The target is bacterial DNA polymerase subunit beta, or possibly one domain of it.

Target sequence: MKTTAEYISILRDYVAKNAGKYHITRMGIFGSVARGEQTEGSDVDVYLETSKPSLFALVHIKEDLQKLFGCDVDIVRLREHMDAFLRSRIEKEGIYVG

Starting minibinder sequence: SKKEKEEEEALEYNAPLNKLPLEELVGYVRRAYKGGFSEQDVIDLLTDRAKDIEEIVRDEKKKKQLLKRIKELIDAVIEIFKKENQ

Co-folded model of the target and the binder:
Amino acid sequence: MKTTAEYISILRDYVAKNAGKYHITRMGIFGSVARGEQTEGSDVDVYLETSKPSLFALVHIKEDLQKLFGCDVDIVRLREHMDAFLRSRIEKEGIYVG
Amino acid sequence: SKKEKEEEEALEYNAPLNKLPLEELVGYVRRAYKGGFSEQDVIDLLTDRAKDIEEIVRDEKKKKQLLKRIKELIDAVIEIFKKENQ
């Protein structure tokens, strides 16, 4: 099981290498990992914002991060008309990495 | 010229869409389903791409081909996600 700091370090490096390719404008971790409440087998909740959304890119990002983290990853795309409660949770507990 | 560059970038940005066999593109839909993406999010992504193609691509034959492929992918999304609801 990885610590929150380890997940953040991995994601930061990923963003540095791939933000241009996928047009990522914001990316970070939220949910149990961000709160430090993860257990073995926990999913990692990742949010992202992109100026050029692509189904193909989102599938690649999810699969890339699952390999790097060694666990399941849930991707939430920040969108203008997303659920306000979810947006608020990301704003309150999200750990921004780039 | 600037409009021509925008059209070329739009076509290249979706290179998998116009270069891959339909079976491989449907494979991305299956991977999205298994990956927990919602049906509506996947449809919204494909619909937004269709809007970009309608606005940016000026070659009517190429535009129609790309829009047909997107429609086929949306049909695949509905079919694949429908089985989950059973």

The target's site has a helix bearing hydrophobic Leu55, Phe56, Leu58 and Val59 alongside polar His60, Lys62 and Glu63. Around it lie loop residues His23, Ser51 to Ser54 and Arg79, and strand residues Ile75 and Arg77. However plausible, all structures and binding effects here are computed rather than measured.

Each round makes replacements in the working design, the best binder so far, which is initially the starting sequence.

Problem 1. Is the Tyr28→Pro, Val42→Ile variant predicted to bind less or more avidly than the working design?

Solution. Far less avidly. Binder Tyr28 ordinarily lies against target Phe56, Val59 and His60, hydrogen-bonding to the histidine, while Val42 meets target Leu55. The variant cannot be placed reliably. Proline removes the aromatic ring and may distort helix 2, though either replacement could contribute.

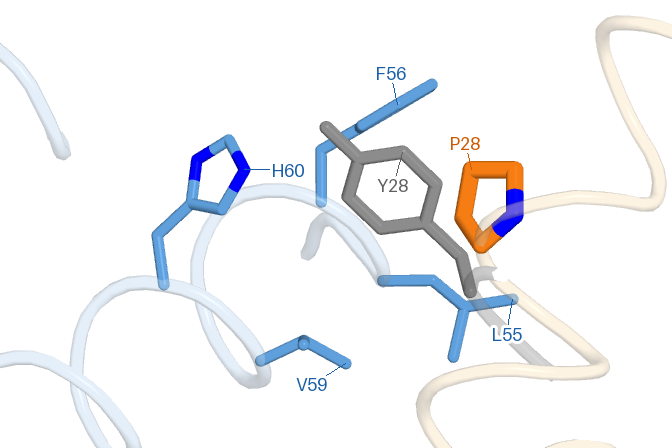
Tyr28→Pro, with the old side chain gray, the new one orange, and target Leu55, Phe56, Val59 and His60 blue. Throughout, dashed lines are the polar contacts of just the one model drawn; only those that persist from model to model count as bonds in the text.

Problem 2. Do Tyr28→Ala and Lys82→Ala improve modelled complementarity with the target?

Solution. No, predicted binding worsens greatly, and no dependable pose emerges. Binder Lys82 has no lasting target contact to lose, so removing Tyr28's ring and hydroxyl is the likelier cause.

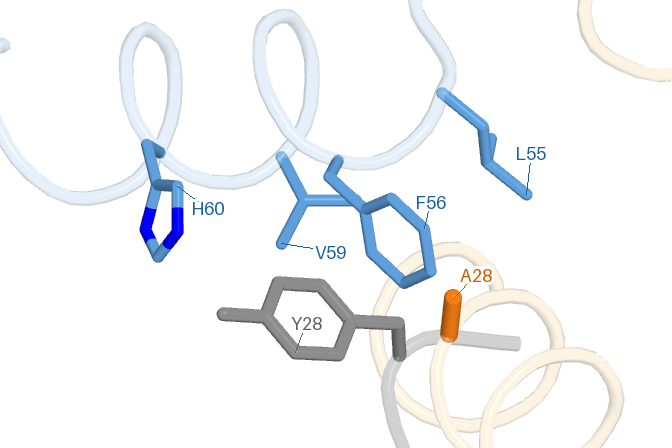
Tyr28→Ala beside target Phe56, Val59 and His60.

Problem 3. Is the effect of Arg31→Leu and Val42→Ile on predicted affinity positive, negative or null?

Solution. Strongly negative. Binder Arg31 rests on target Val59 and forms a salt bridge with Glu63, which leucine cannot do. Isoleucine may also crowd target Leu55, but the variant's placement is too uncertain to tell.

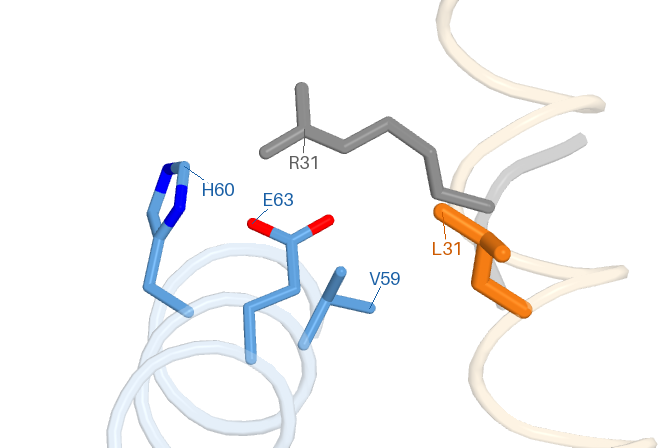
Arg31→Leu beside target Val59, His60 and Glu63.

Problem 4. With Tyr28→Trp and Gly35→Gln, is the binder expected to hold the target less or more avidly?

Solution. Much less avidly, with no trustworthy pose. In the working design, Gly35's backbone hydrogen-bonds to target Lys62. A side chain there might obstruct that approach, and tryptophan might not reproduce tyrosine's bond to target His60.

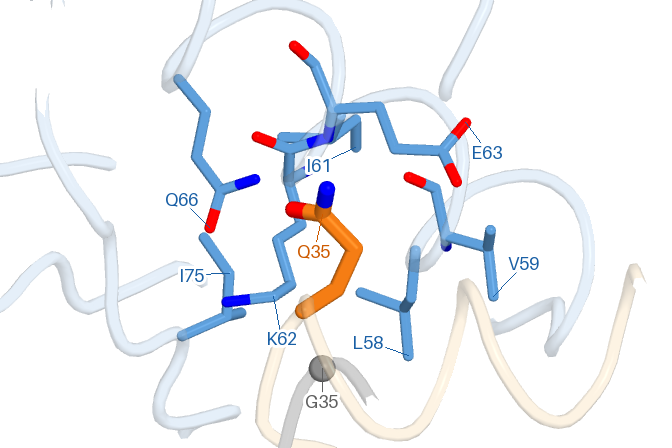
Gly35→Gln overlaid on the working design's pose, near target Lys62 and Glu63.

Problem 5. Do Arg31→Leu and Leu73→Phe improve the computed fit?

Solution. No, predicted binding worsens sharply and the arrangement becomes uncertain. Binder Leu73 only grazes target Phe56 beforehand. Leucine at 31 now fares badly with different partners, casting suspicion on the missing charge opposite target Glu63.

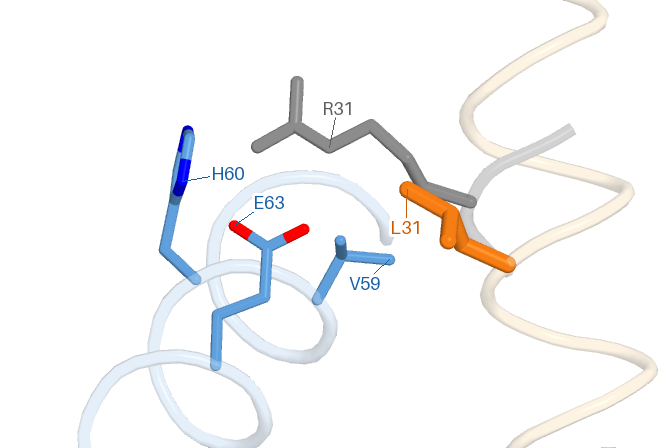
Arg31→Leu near target Val59 and Glu63.

Problem 6. What sign does the predicted affinity change take with Val29→Lys and Arg31→Gln?

Solution. Negative, by a wide margin, and the binder finds no settled position. Its Val29 lightly brushes target Leu55, a greasy neighbour that may not suit lysine. Glutamine can hydrogen-bond but cannot form a salt bridge with target Glu63.

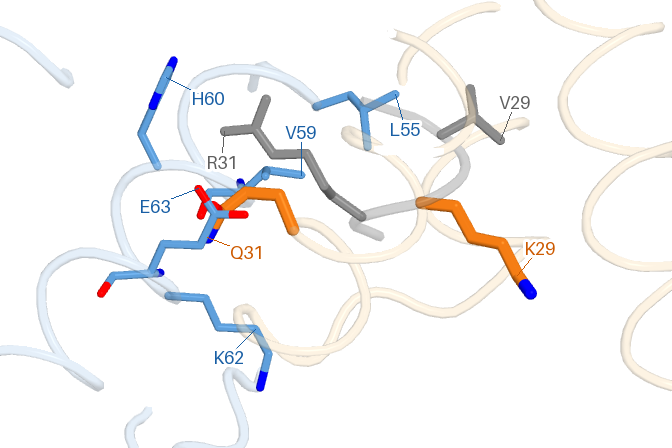
Arg31→Gln and Val29→Lys overlaid on the working design's pose, near target Leu55, Val59 and Glu63.

Problem 7. Does the modelled Arg31→Lys, Leu46→Met variant bind less or more avidly?

Solution. Far less avidly, without a reliable pose. Lysine keeps the positive charge, so arginine's reach and shape may matter at target Glu63. Alternatively, methionine may spoil the packing that binder Leu46 supplies against target Leu55.

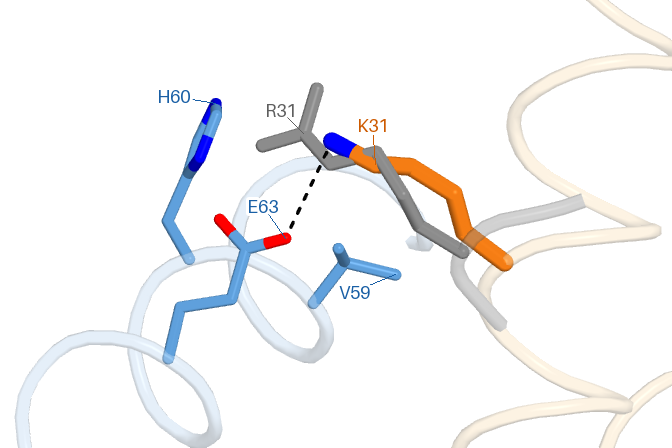
Arg31→Lys beside target Val59, His60 and Glu63.

Problem 8. Do Leu25→Glu and Val42→Gly make the modelled interface more complementary?

Solution. No, predicted binding is far worse. Binder Leu25 and Val42 press against target Phe56 and Leu55 respectively, whereas their successors hardly reach them. Binder Ala32 picks up contact with Leu55, apparently too little to restore the hydrophobic cover.

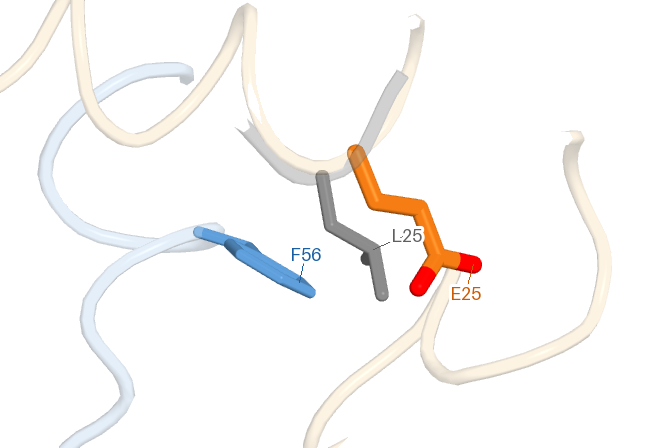
Leu25→Glu beside target Phe56.

Problem 9. Is the computed effect of Arg31→Ile and Asp44→Leu on affinity positive, negative or null?

Solution. Heavily negative, leaving no credible pose. The original residues form salt bridges with target Glu63 and Arg79 respectively. Hydrocarbon side chains cannot pair with these charges, which probably explains the loss.

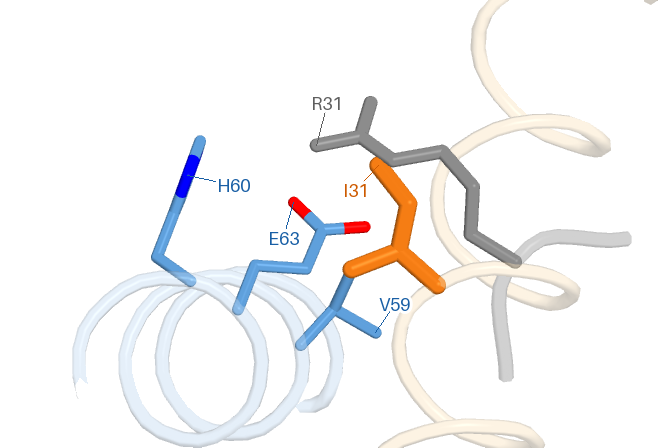
Arg31→Ile overlaid on the working design's pose, near target Val59 and Glu63.

Problem 10. Is the Arg49→Gln, Asp52→Met variant predicted to bind less or more avidly?

Solution. More avidly, and it becomes the working design. Neither original residue engages the target steadily. Binder Gln49 now nestles against target Pro53 and Ser54 and hydrogen-bonds to Leu55's backbone, while Met52 lies along target Lys52. An amide plausibly suits exposed backbone, and methionine suits lysine's hydrocarbon stem, but their contributions are not separated.

Elsewhere, binder Tyr28, Leu45 and Asp48 gain packing, while Val42 leaves target Leu55 and Tyr13 loses its hydrogen bond to target Pro53.

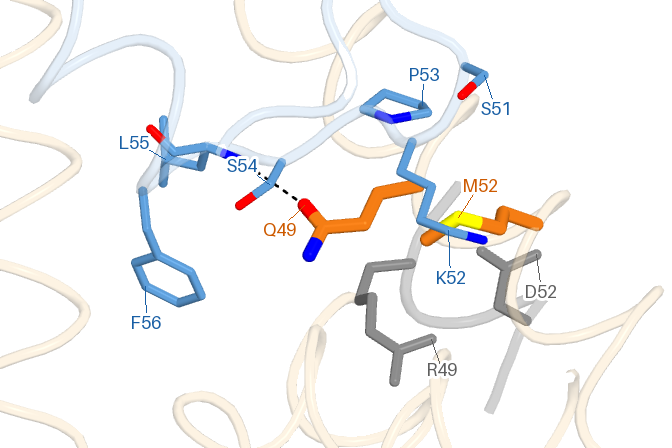
Arg49→Gln and Asp52→Met beside target Lys52, Pro53, Ser54 and Leu55.

Problem 11. Do Arg30→Lys and Leu45→Val improve complementarity in the model?

Solution. Yes, predicted binding improves, and both are carried forward. Position 30 has no steady target contact either way. Val45 keeps leucine's contacts with target Pro53, Ser54, Leu55, Leu58 and Arg77. Binder Val42 regains Leu55 as Tyr28 releases it, and binder Asp48 settles against Arg77. The smaller valine may let helix 3 seat better, though it is not tested alone.

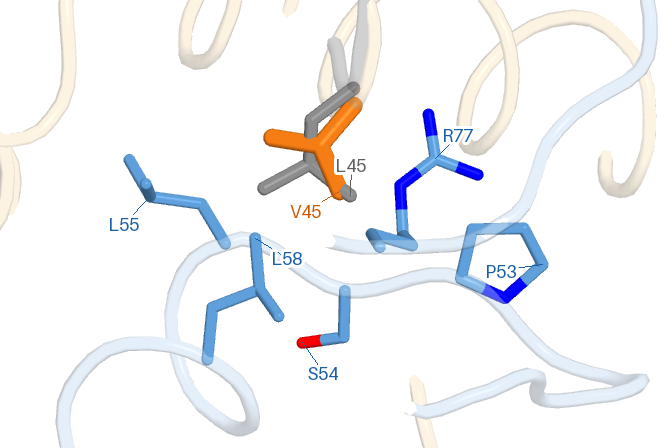
Leu45→Val among target Pro53, Ser54, Leu55, Leu58 and Arg77.

Problem 12. Are Tyr13→Asp and Asp44→Ala together positive, negative or null for expected affinity?

Solution. Negative. Binder Tyr13 contacts target His23, Lys52 and Ser54 and bonds to Lys52's backbone, whereas aspartate offers only a hydrogen bond to His23. Ala44 still touches target Arg79 but loses that salt bridge and the backbone bond to target Arg77. Either loss could matter.

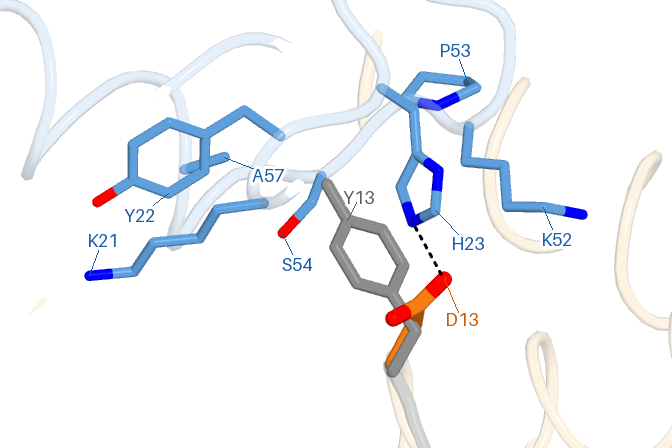
Tyr13→Asp beside target His23, Lys52 and Ser54.

Problem 13. Do Leu17→Trp and Gln49→Leu make predicted binding less or more avid?

Solution. Much less avid. Position 17 meets target Phe56 with either residue. Leu49, however, only skims target Pro53, giving up Ser54 and the bond to Leu55's backbone, and binder Leu46 and Asp48 lose packing too. Branched leucine may fit this loop poorly, although tryptophan's bulk could contribute.

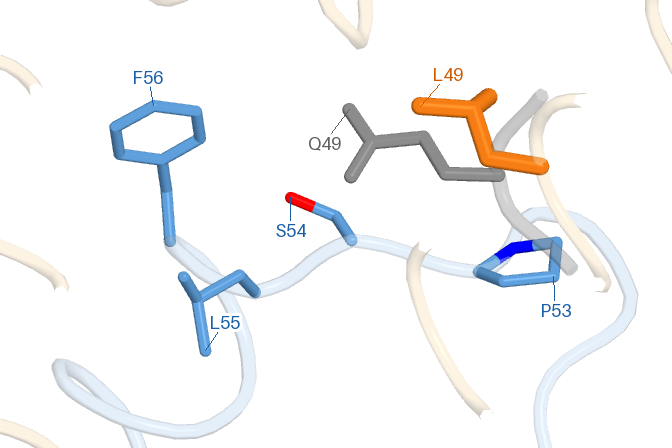
Gln49→Leu beside target Pro53, Ser54 and Leu55.

Problem 14. Do Leu20→Met and Gln49→Met improve the modelled fit?

Solution. No, predicted binding is about unchanged, so the working design stays. Position 20 makes no lasting target contact in either form. Met49 lacks glutamine's hydrogen bond but lies against target Ser54 and Leu55, suggesting that close packing by a flexible, uncharged chain can compensate.

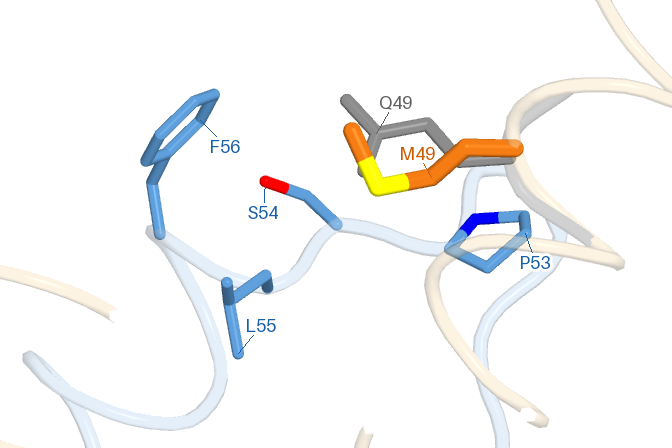
Gln49→Met beside target Pro53, Ser54 and Leu55.

Problem 15. Is the effect of Phe37→Ile and Asp48→Ile on computed affinity positive, negative or null?

Solution. Negative. Ile37 retains target Leu58 and Ile75 but misses Lys62, which the ring reaches. Ile48 keeps target Pro53 but forfeits the salt bridge to Arg77, and binder Asp44 also loses contacts. Gains elsewhere, including a salt bridge from binder Glu9 to target Lys52, seem insufficient.

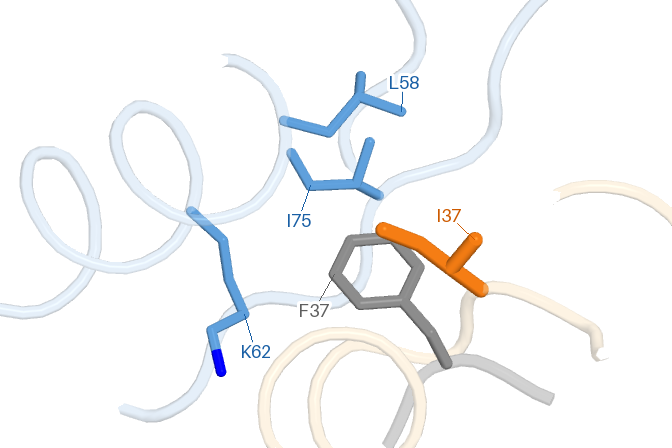
Phe37→Ile beside target Leu58, Lys62 and Ile75.

Problem 16. Is the Phe37→His, Asp48→Arg variant expected to bind less or more avidly?

Solution. Far less avidly, and its placement is unresolved. Histidine is probably too polar for target Leu58 and Ile75, while arginine may repel target Arg77, which aspartate attracts.

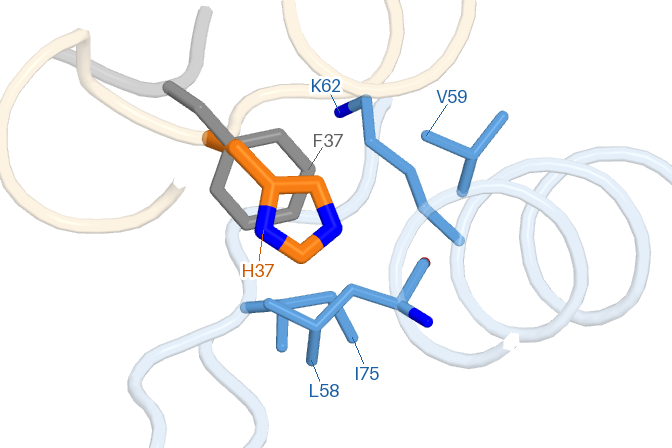
Phe37→His overlaid on the working design's pose, near target Leu58, Lys62 and Ile75.

The best design overall comes from round 11. It carries Arg30→Lys, Leu45→Val, Arg49→Gln and Asp52→Met, has a confidently modelled interface, and ranks far above the start in predicted binding.

Final sequence: SKKEKEEEEALEYNAPLNKLPLEELVGYVKRAYKGGFSEQDVIDVLTDQAKMIEEIVRDEKKKKQLLKRIKELIDAVIEIFKKENQ

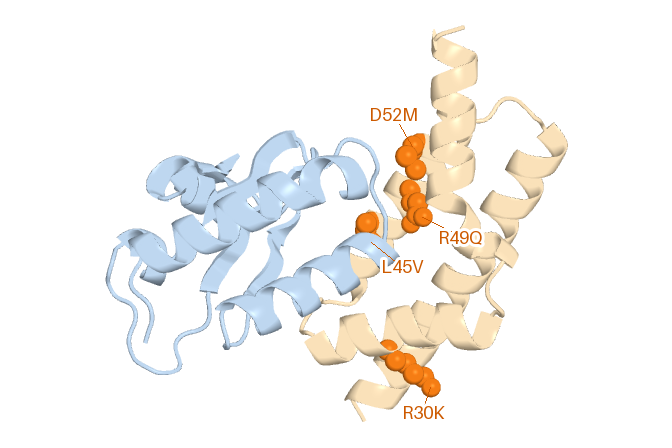
The final complex, with the target pale blue, the binder pale orange and side chains differing from the start as orange spheres.

The predictions favor hydrophobic cover for the target's helix, with matched charges around it. Binder Pro16, Leu17, Leu25 and Tyr28 surround target Phe56, while binder Val42, Val45 and Leu46 cover target Leu55. Aromatic residues appear preferred at binder positions 13, 28 and 37, as tyrosine, tyrosine and phenylalanine. Binder Arg31 pairs with target Glu63, Asp41 and Asp44 with target Arg79, and Asp48 with target Arg77. Along the target's loop, the favored designs have glutamine or methionine at 49 and methionine at 52.

Since replacements come in pairs, each preference is an inference. With that caution, the predictions favor keeping Tyr28, Arg31 and Gly35, and avoiding leucine at 49, charged residues or cavities against the hydrophobic patch, and removal or reversal of the acidic charges facing the target's arginines.